The target is the protein NEDD1.

Target sequence: MVLFDPSHQDHKDVVTCVSFNGNDSYIASGSTSGEIILHSITTNLSSTPFGHGSTQPIQDLKYSSVKKSLMGSVSDSGTVVLWDANTQKPQHTFESAHKAPACGLCFSPANELLFVTVGLDKRIICYDTSSKK

Starting minibinder: HEQSELEYLRRIMKILQQAAESQKEKMQLVLEIVRNGEEGEGEEKKRRLKREIEKMYLQMFARMDKMLRKLRLLYEYYRRRRRRRRSRSRSHH

Predicted starting complex, target first:
């Protein structure tokens, strides 16, 4: 729970990425400390931090526009995770999908069930979300 | 209460401001990797992918800006109410 954080300078670690859910009721933020936090705009409450299980920076994260609770994140570890945002638990984890830091994640506009990650290993990897929920 | 609301709004506005700066740099990095990525038999597909990625980032920036403006208005509303209550309380005693 991060509702009480009165003056901790370390909690102001650089926020690297944000994404809005479909109706702008939540903001997801990722940080250089490897934490992801969901912020409710309607209740003014924030989730407890979650993440890839390491302190490697979260470099990008995105909500899906098609599956309302689906969110993806990538980190410097090269790992890619798909989340159920309602439970904040991973649905799928692609460990070391990139052999260098993963730096970008986008859901395909042509096929909303596909998403793409881009890494410093100069790879562009496409993933299919239709096979597993 | 009102102080808690002001602190939350300030935190969210700071989060959005930091993300906007970081995400602009990220967009340029991602587009560069796509441009220089694996070989160019798909040059038209690379151009399309670059345009789609840029569109997604620009739409995200627009949503961030709109949200930031809404939060600033709400912040000023609570800040003015807080000042009036303080002033009113002092003049009463």
């Amino acid at each position: 729970m991060v509702l009480f954080d009165p003056s901790h300078q370390d909690h102001k670690d650089v926020v690297t990425c944000v994404s809005f859910n479909g109706n702008d009721s939540y903001i997801a933020s990722g940080s250089t400390s490897g934490e992801i936090i969901l912020h409710s705009i309607t209740t003014n409450l924030s989730s407890t931090p979650f993440g890839h299980g390491s302190t490697q920076p979260i470099q990008d994260l995105k909500y899906s526009s098609v599956k309302k609770s689906l969110m993806g994140s990538v980190s410097d570890s090269g790992t890619v995770v798909l989340w159920d945002a309602n439970t904040q638990k991973p649905q799928h984890t692609f460990e070391s999908a990139h052999k260098a830091p993963a730096c970008g994640l986008c859901f395909s506009p042509a096929n909303e069930l596909l998403f793409v990650t881009v890494g410093l290993d100069k790879r562009i990897i496409c993933y299919d979300t239709s096979s597993k929920k | 209460h009102e102080q808690s609301e002001l602190e939350y709004l300030r935190r969210i506005m700071k989060i959005l401001q930091q993300a906007a700066e970081s995400q602009k740099e990220k967009m340029q990095l991602v587009l560069e990797i796509v441009r220089n990525g694996e070989e160019g038999e798909g040059e038209e597909k690379k151009r399309r992918l670059k345009r789609e990625i840029e569109k997604m980032y620009l739409q995200m920036f627009a949503r961030m800006d709109k949200m930031l403006r809404k939060l600033r208005l709400l912040y000023e509303y609570y800040r003015r109410r807080r000042r009036r209550r303080r002033s009113r309380s002092r003049s009463h005693h």

The effects described here, like the structures behind them, come from a prediction model and may not hold for real binding.

## Mutant 1

p.Tyr8Met+p.Gln18Asn changed two residues in the binder's first helix. Tyr8 had packed against target Asn44 and Leu45 and hydrogen-bonded to the backbone of target Ser40 and Leu45, while Gln18 had bonded to the backbone of target Val15. The pair was predicted to weaken binding greatly and was dropped. No reliable complex emerged, so losing the ring, shortening the amide side chain, or both could have been responsible.

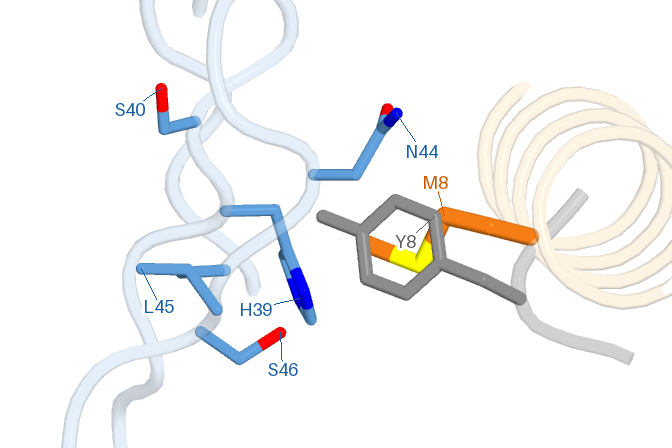
p.Tyr8Met near target Ser40, Asn44 and Leu45, with the old side chain gray, the new one orange and target residues blue. Here and below, any dashes link polar atoms that lie close in one sampled model; the text goes by what most predictions agree on, which may be fewer bonds.

## Mutant 2

In p.Lys26Arg+p.Met64Ile, the old first-helix lysine had packed and hydrogen-bonded with target Gln59, and the second-helix methionine had rested on target Val18 and Phe20. This was a better predicted binder and became the parent. Arg26 kept contact with Gln59 and reached target Cys103, packing on it and bonding to its backbone, while Ile64 kept the methionine's partners. Arginine's broad, donor-rich tip may bridge these sites well, though neither mutation was tested alone.

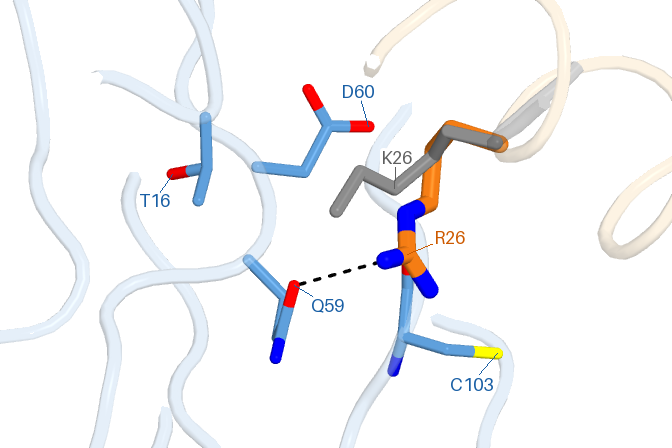
p.Lys26Arg beside target Gln59 and Cys103.

## Mutant 3

p.Ala19Leu+p.Arg26Ala replaced a small first-helix residue lying against target Cys17 and Val18, and removed the new arginine. The calculation strongly disfavored it, and the parent stayed. The binder could not be placed with confidence. Leucine may have been too bulky for so close a contact, and alanine could hardly span target Gln59 and Cys103.

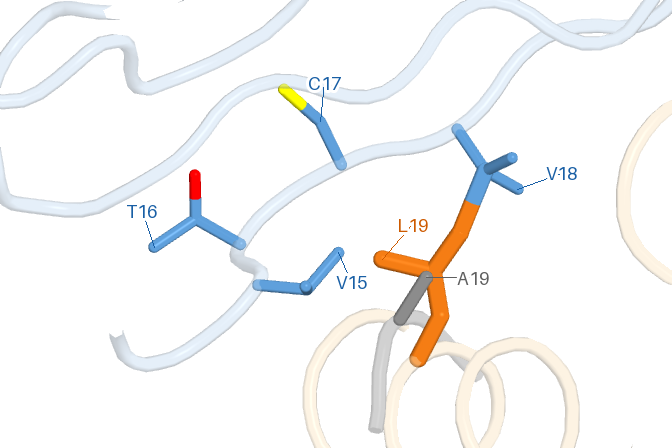
p.Ala19Leu against target Cys17 and Val18.

## Mutant 4

p.Tyr8Phe+p.Met56Glu removed the hydroxyl from the ring lying on target Asn44 and Leu45, and put a charge where a second-helix methionine had touched target Cys106. Binding was predicted to strengthen, and both mutations were carried forward. Phe8 kept the packing without the hydrogen bonds, suggesting that these were dispensable. Glu56 packed on target Lys62 and Cys106, and binder Arg11 gained a hydrogen bond to target Ser46. Either mutation could have supplied the gain.

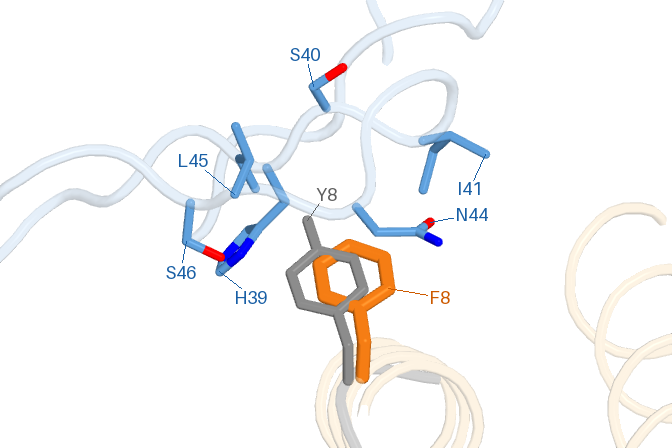
p.Tyr8Phe beside target Asn44 and Leu45.

## Mutant 5

p.Met13Ile+p.Ile15Leu altered the first helix, where Met13 had no stable target contact and Ile15 packed on target Val15 and His39. The pair was predicted to be neutral and was not kept. Ile13 stayed clear of the target. Leu15 added target Ser29, but binder Leu16 lost target Phe20, so packing seemed merely redistributed.

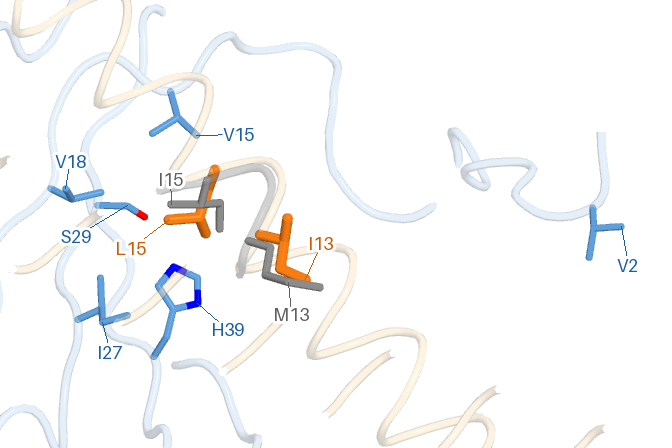
p.Ile15Leu and p.Met13Ile, with target Val15, Ser29 and His39.

## Mutant 6

p.Ser22Ala+p.Glu38Asp shortened two polar residues. First-helix Ser22 had packed and hydrogen-bonded with target Thr16. Glu38, in the binder's loop, had a salt bridge to target Arg123 and a backbone bond to target Lys122. Predicted binding was about the same, leaving the parent in place. Only the Thr16 packing and the Lys122 bond survived, so the lost polar contacts apparently contributed little.

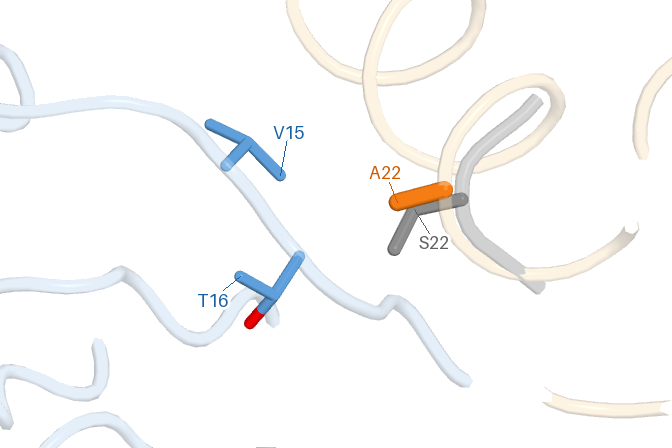
p.Ser22Ala next to target Val15 and Thr16.

## Mutant 7

p.Glu39Asn removed a charge from a binder loop residue with no lasting target contact. It was predicted to be tolerated but was not adopted. Asn39 also made no stable contact, which probably explains the indifference.

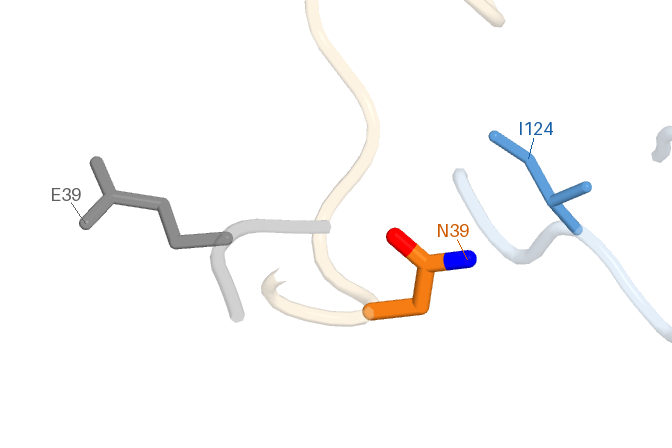
p.Glu39Asn near target Ile124, with the old binder laid onto the new pose.

## Mutant 8

In p.Lys14Arg+p.Arg63Gln, first-helix Lys14 had held no steady contact. Second-helix Arg63 had packed on target Phe20, bonded to the backbone of target Asn21 and formed a salt bridge with target Asp24. The calculation showed no preference, and the parent remained. Arg14 paired with target Asp10, while Gln63 kept Phe20 and hydrogen-bonded to Asp24. The exchanged salt bridges may have cancelled, or both may have mattered little.

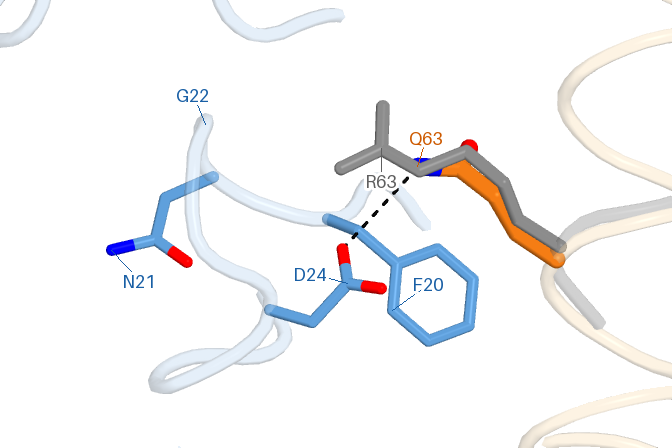
p.Arg63Gln with target Phe20, Asn21 and Asp24.

## Mutant 9

p.Glu5Arg+p.Lys14Arg combined the same mutation at 14 with a charge reversal early in the first helix, where Glu5 only grazed target Asn44. Predicted binding was essentially unchanged, and neither was retained. Arg5 was equally peripheral, and Arg14 again paired with target Asp10. Exposed salt bridges often yield little because water competes for the charges.

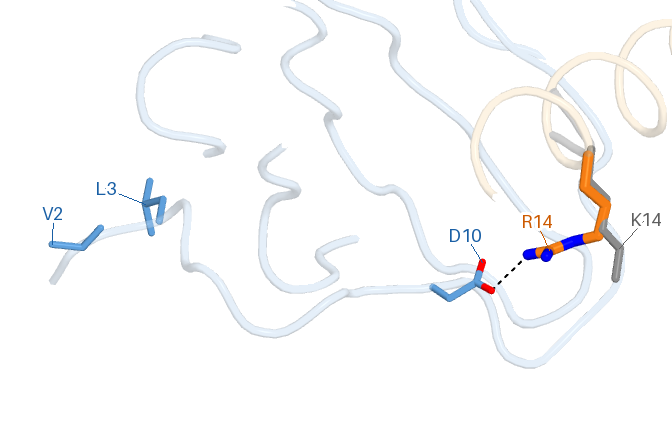
p.Lys14Arg near target Asp10.

## Mutant 10

p.Leu29Ile changed a first-helix residue packed on target Cys103 and Leu120. The calculation rated it level with the parent, which was kept. Ile29 only brushed those residues, and binder Arg26, Leu49 and Tyr57 each lost a contact, while binder Phe8 gained target His39. The contacts do not explain why this cost so little.

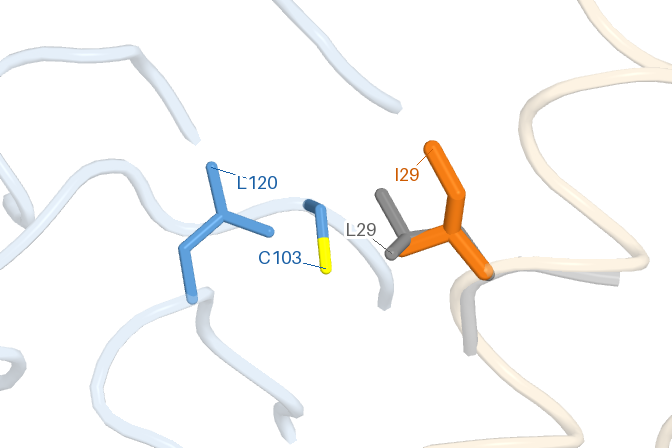
p.Leu29Ile beside target Cys103 and Leu120.

## Mutant 11

p.Ala19Ser+p.Val30Gly affected two first-helix residues: Ala19, on target Cys17 and Val18, and Val30, on target Cys103 and Val118. It was a far poorer predicted binder and was discarded. Ser19 kept its neighbors, but Gly30 scarcely reached Val118, and binder Ser22 and Gln23 lost their bonds to target Thr16. Glycine removes packing and destabilizes helices, while serine puts a hydroxyl into a nonpolar contact. Both plausibly hurt.

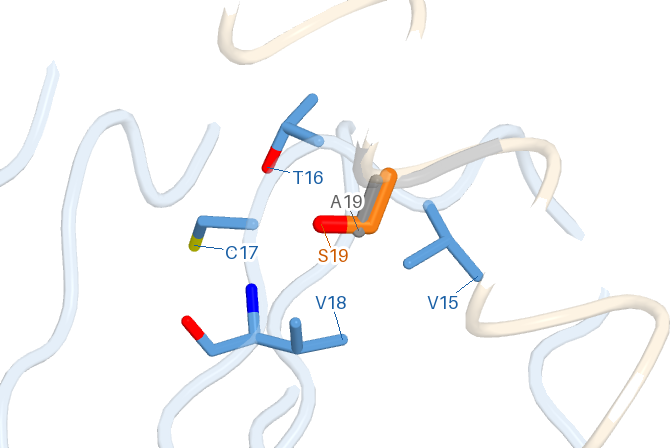
p.Ala19Ser against target Cys17 and Val18.

## Mutant 12

p.Val34Ile enlarged a residue near the end of the first helix that touched target Ile124. It was predicted to bind about as well as the parent and was not kept. Ile34 also reached target Val118, suggesting room for an extra carbon but little reward for it.

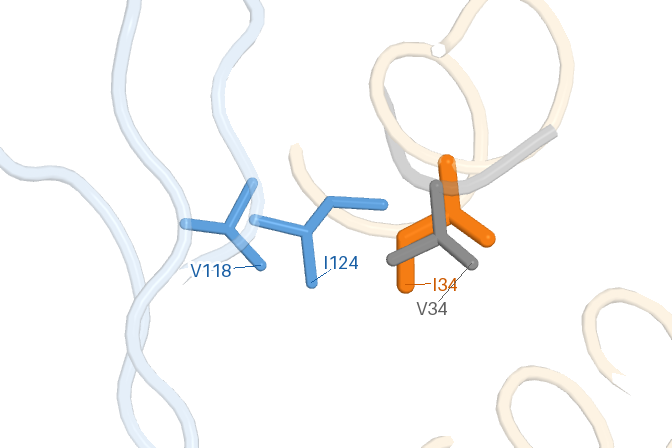
p.Val34Ile with target Val118 and Ile124.

## Mutant 13

p.Glu52Gln neutralized a second-helix residue that had packed on target Pro109. The mutation was predicted to be advantageous and gave the new parent. Gln52 packed on target Cys106 and hydrogen-bonded to the backbone of target Phe107. An amide can donate a hydrogen bond and is easier to bury than a carboxylate, which may explain the gain. It came even though binder Glu56 lost its packing and binder Arg26 its bond to target Cys103.

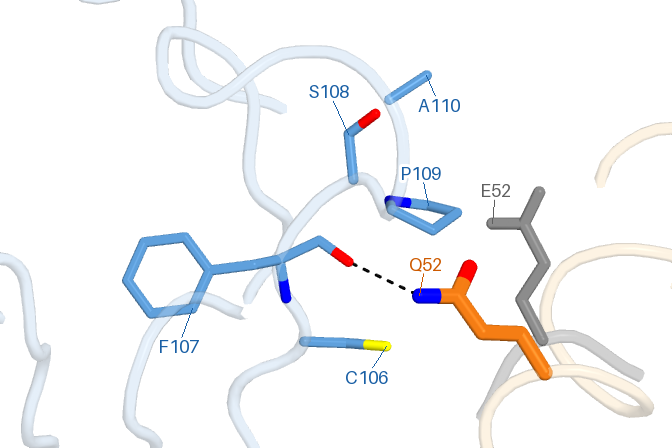
p.Glu52Gln beside target Cys106, Phe107 and Pro109.

## Mutant 14

p.Val34Ile+p.Glu39Asn united two earlier mutations. In this parent, Val34 lay only loosely against target Val118 and Ile124, and Glu39 had no stable partner. The predicted effect was negligible, so the parent stood. Ile34 packed on both target residues and Asn39 on Ile124, but extra contact here again seemed to count for little.

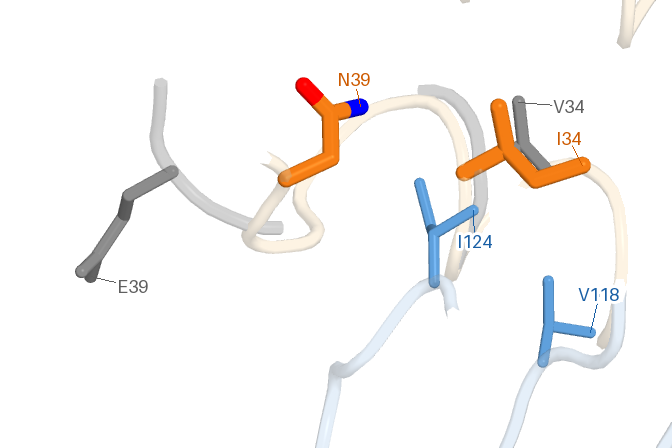
p.Val34Ile and p.Glu39Asn near target Val118 and Ile124.

## Mutant 15

p.Phe8Val+p.Gly37Gln shrank the ring packed on target Asn44 and Leu45, and gave a side chain to a loop glycine that skimmed target Lys122 and Ile124. The mutant was predicted to bind worse and was set aside. Gln37 packed on Ile124, while Val8 lost Leu45. Valine's short reach was a likely cause, although the loop mutation may have contributed.

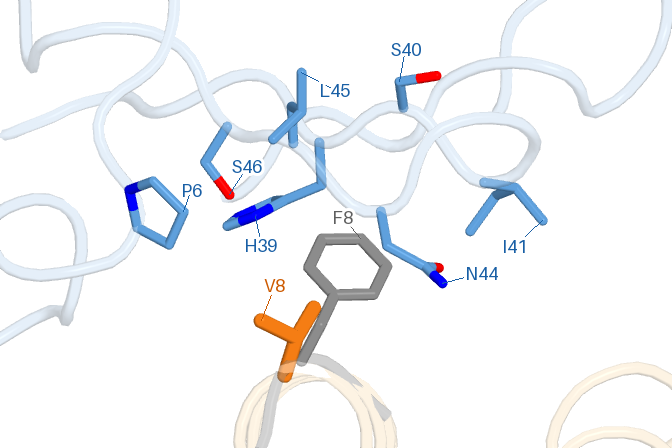
p.Phe8Val near target Asn44 and Leu45.

## Mutant 16

p.Leu16Tyr replaced a first-helix leucine nestled against target Val18, Phe20 and Ile27. It was predicted to be highly damaging and was not carried forward. Tyr16 lost Val18, and binder Phe8, Arg63 and Met67 each lost a target contact. The larger, hydroxyl-bearing ring probably fitted this hydrophobic patch badly and disturbed both helices.

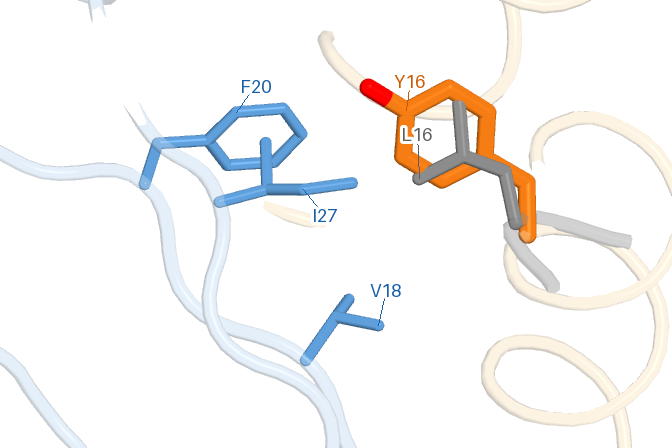
p.Leu16Tyr with target Val18, Phe20 and Ile27.

## Mutant 17

p.Ile33Leu+p.Ile64Leu changed one residue in each helix. Ile33 had packed on target Gly119, Leu120 and Lys122, and Ile64 on target Val18 and Phe20. The calculation favored neither mutant nor parent, so the parent stayed. Leu33 traded Lys122 for target Cys103 and Val118, and Leu64 kept only Phe20. Both sites seemed to accept either hydrophobic shape.

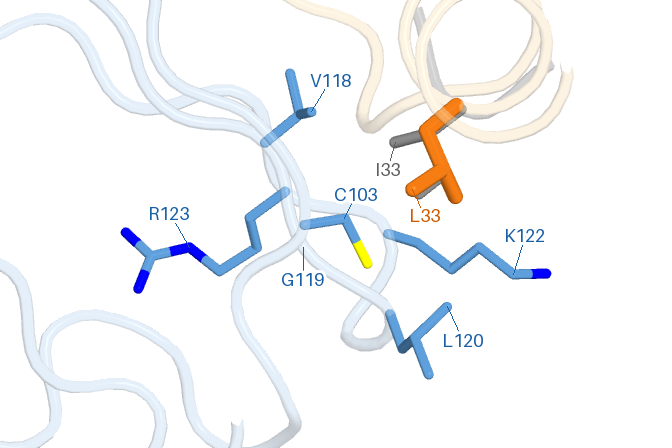
p.Ile33Leu among target Cys103, Val118, Gly119, Leu120 and Lys122.

## Mutant 18

p.Phe8Met+p.Gln23Asn replaced the ring on target Asn44 and Leu45, and shortened a first-helix glutamine that packed on target Cys17 and bonded to the backbone of target Thr16. Predicted binding weakened sharply, and the mutant was dropped. Met8 lost Leu45, Asn23 made only glancing contacts, and binder Leu16 lost target Val18. The helix had probably loosened at two anchors, though their shares could not be separated.

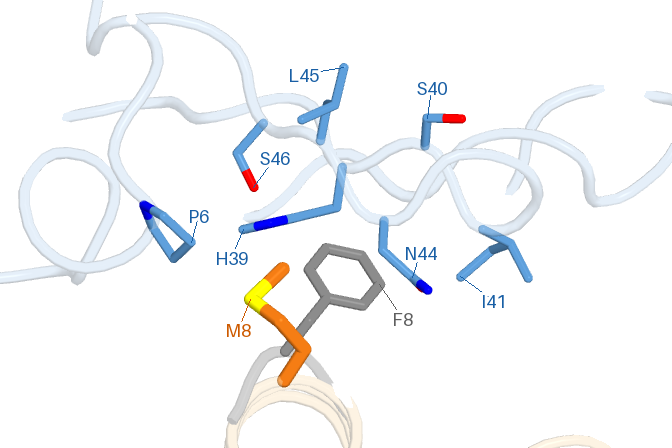
p.Phe8Met near target Asn44 and Leu45.

## Mutant 19

p.Gly37Ser changed the loop glycine that lightly touched target Lys122 and Ile124. It was predicted to be neutral and was not adopted. Ser37 packed on Ile124, so a small side chain appeared to fit without being needed.

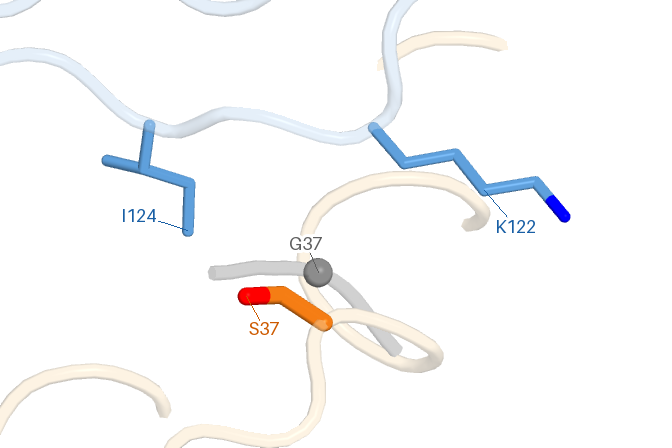
p.Gly37Ser near target Lys122 and Ile124.

## What this target wants

The best design was mutant 13, a far better predicted binder than the start. It carried p.Tyr8Phe+p.Lys26Arg+p.Glu52Gln+p.Met56Glu+p.Met64Ile.

Final sequence: HEQSELEFLRRIMKILQQAAESQKERMQLVLEIVRNGEEGEGEEKKRRLKRQIEKEYLQMFARIDKMLRKLRLLYEYYRRRRRRRRSRSRSHH

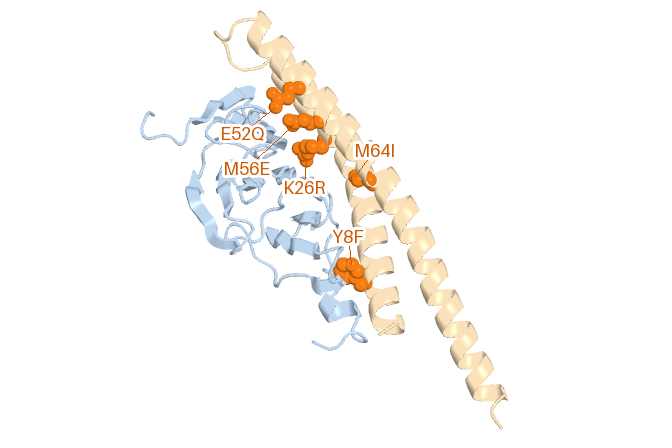
The final complex, with the target pale blue, the binder pale orange and side chains that differ from the start as orange spheres.

The predictions favored a first helix lying closely along the target's strands. At its center, they preferred binder Leu16 to tyrosine on target Val18, Phe20 and Ile27, with binder Ile64 and Met67 adding hydrophobic cover. On the second helix, they preferred glutamine to glutamate at 52, where it bonded to the backbone of target Phe107. These two preferences came from single mutations.

Paired mutations gave less certain support for an aromatic ring at binder position 8 reaching target Leu45, alanine at 19 against target Cys17 and Val18, and valine at 30 on target Cys103 and Val118. They also pointed to long polar side chains: Gln18 and Gln23 for the backbone of target Val15 and Thr16, and Arg26 for target Gln59 and Cys103.

Conservative hydrophobic swaps at binder positions 15, 29, 33, 34 and 64 were tolerated, and added contacts from the loop or to target Asp10 brought no predicted gain. The calculations argued for avoiding tyrosine at 16 and, more tentatively, loss of the ring at 8, larger or polar residues at 19, glycine at 30, and shorter side chains at 18, 23 and 26.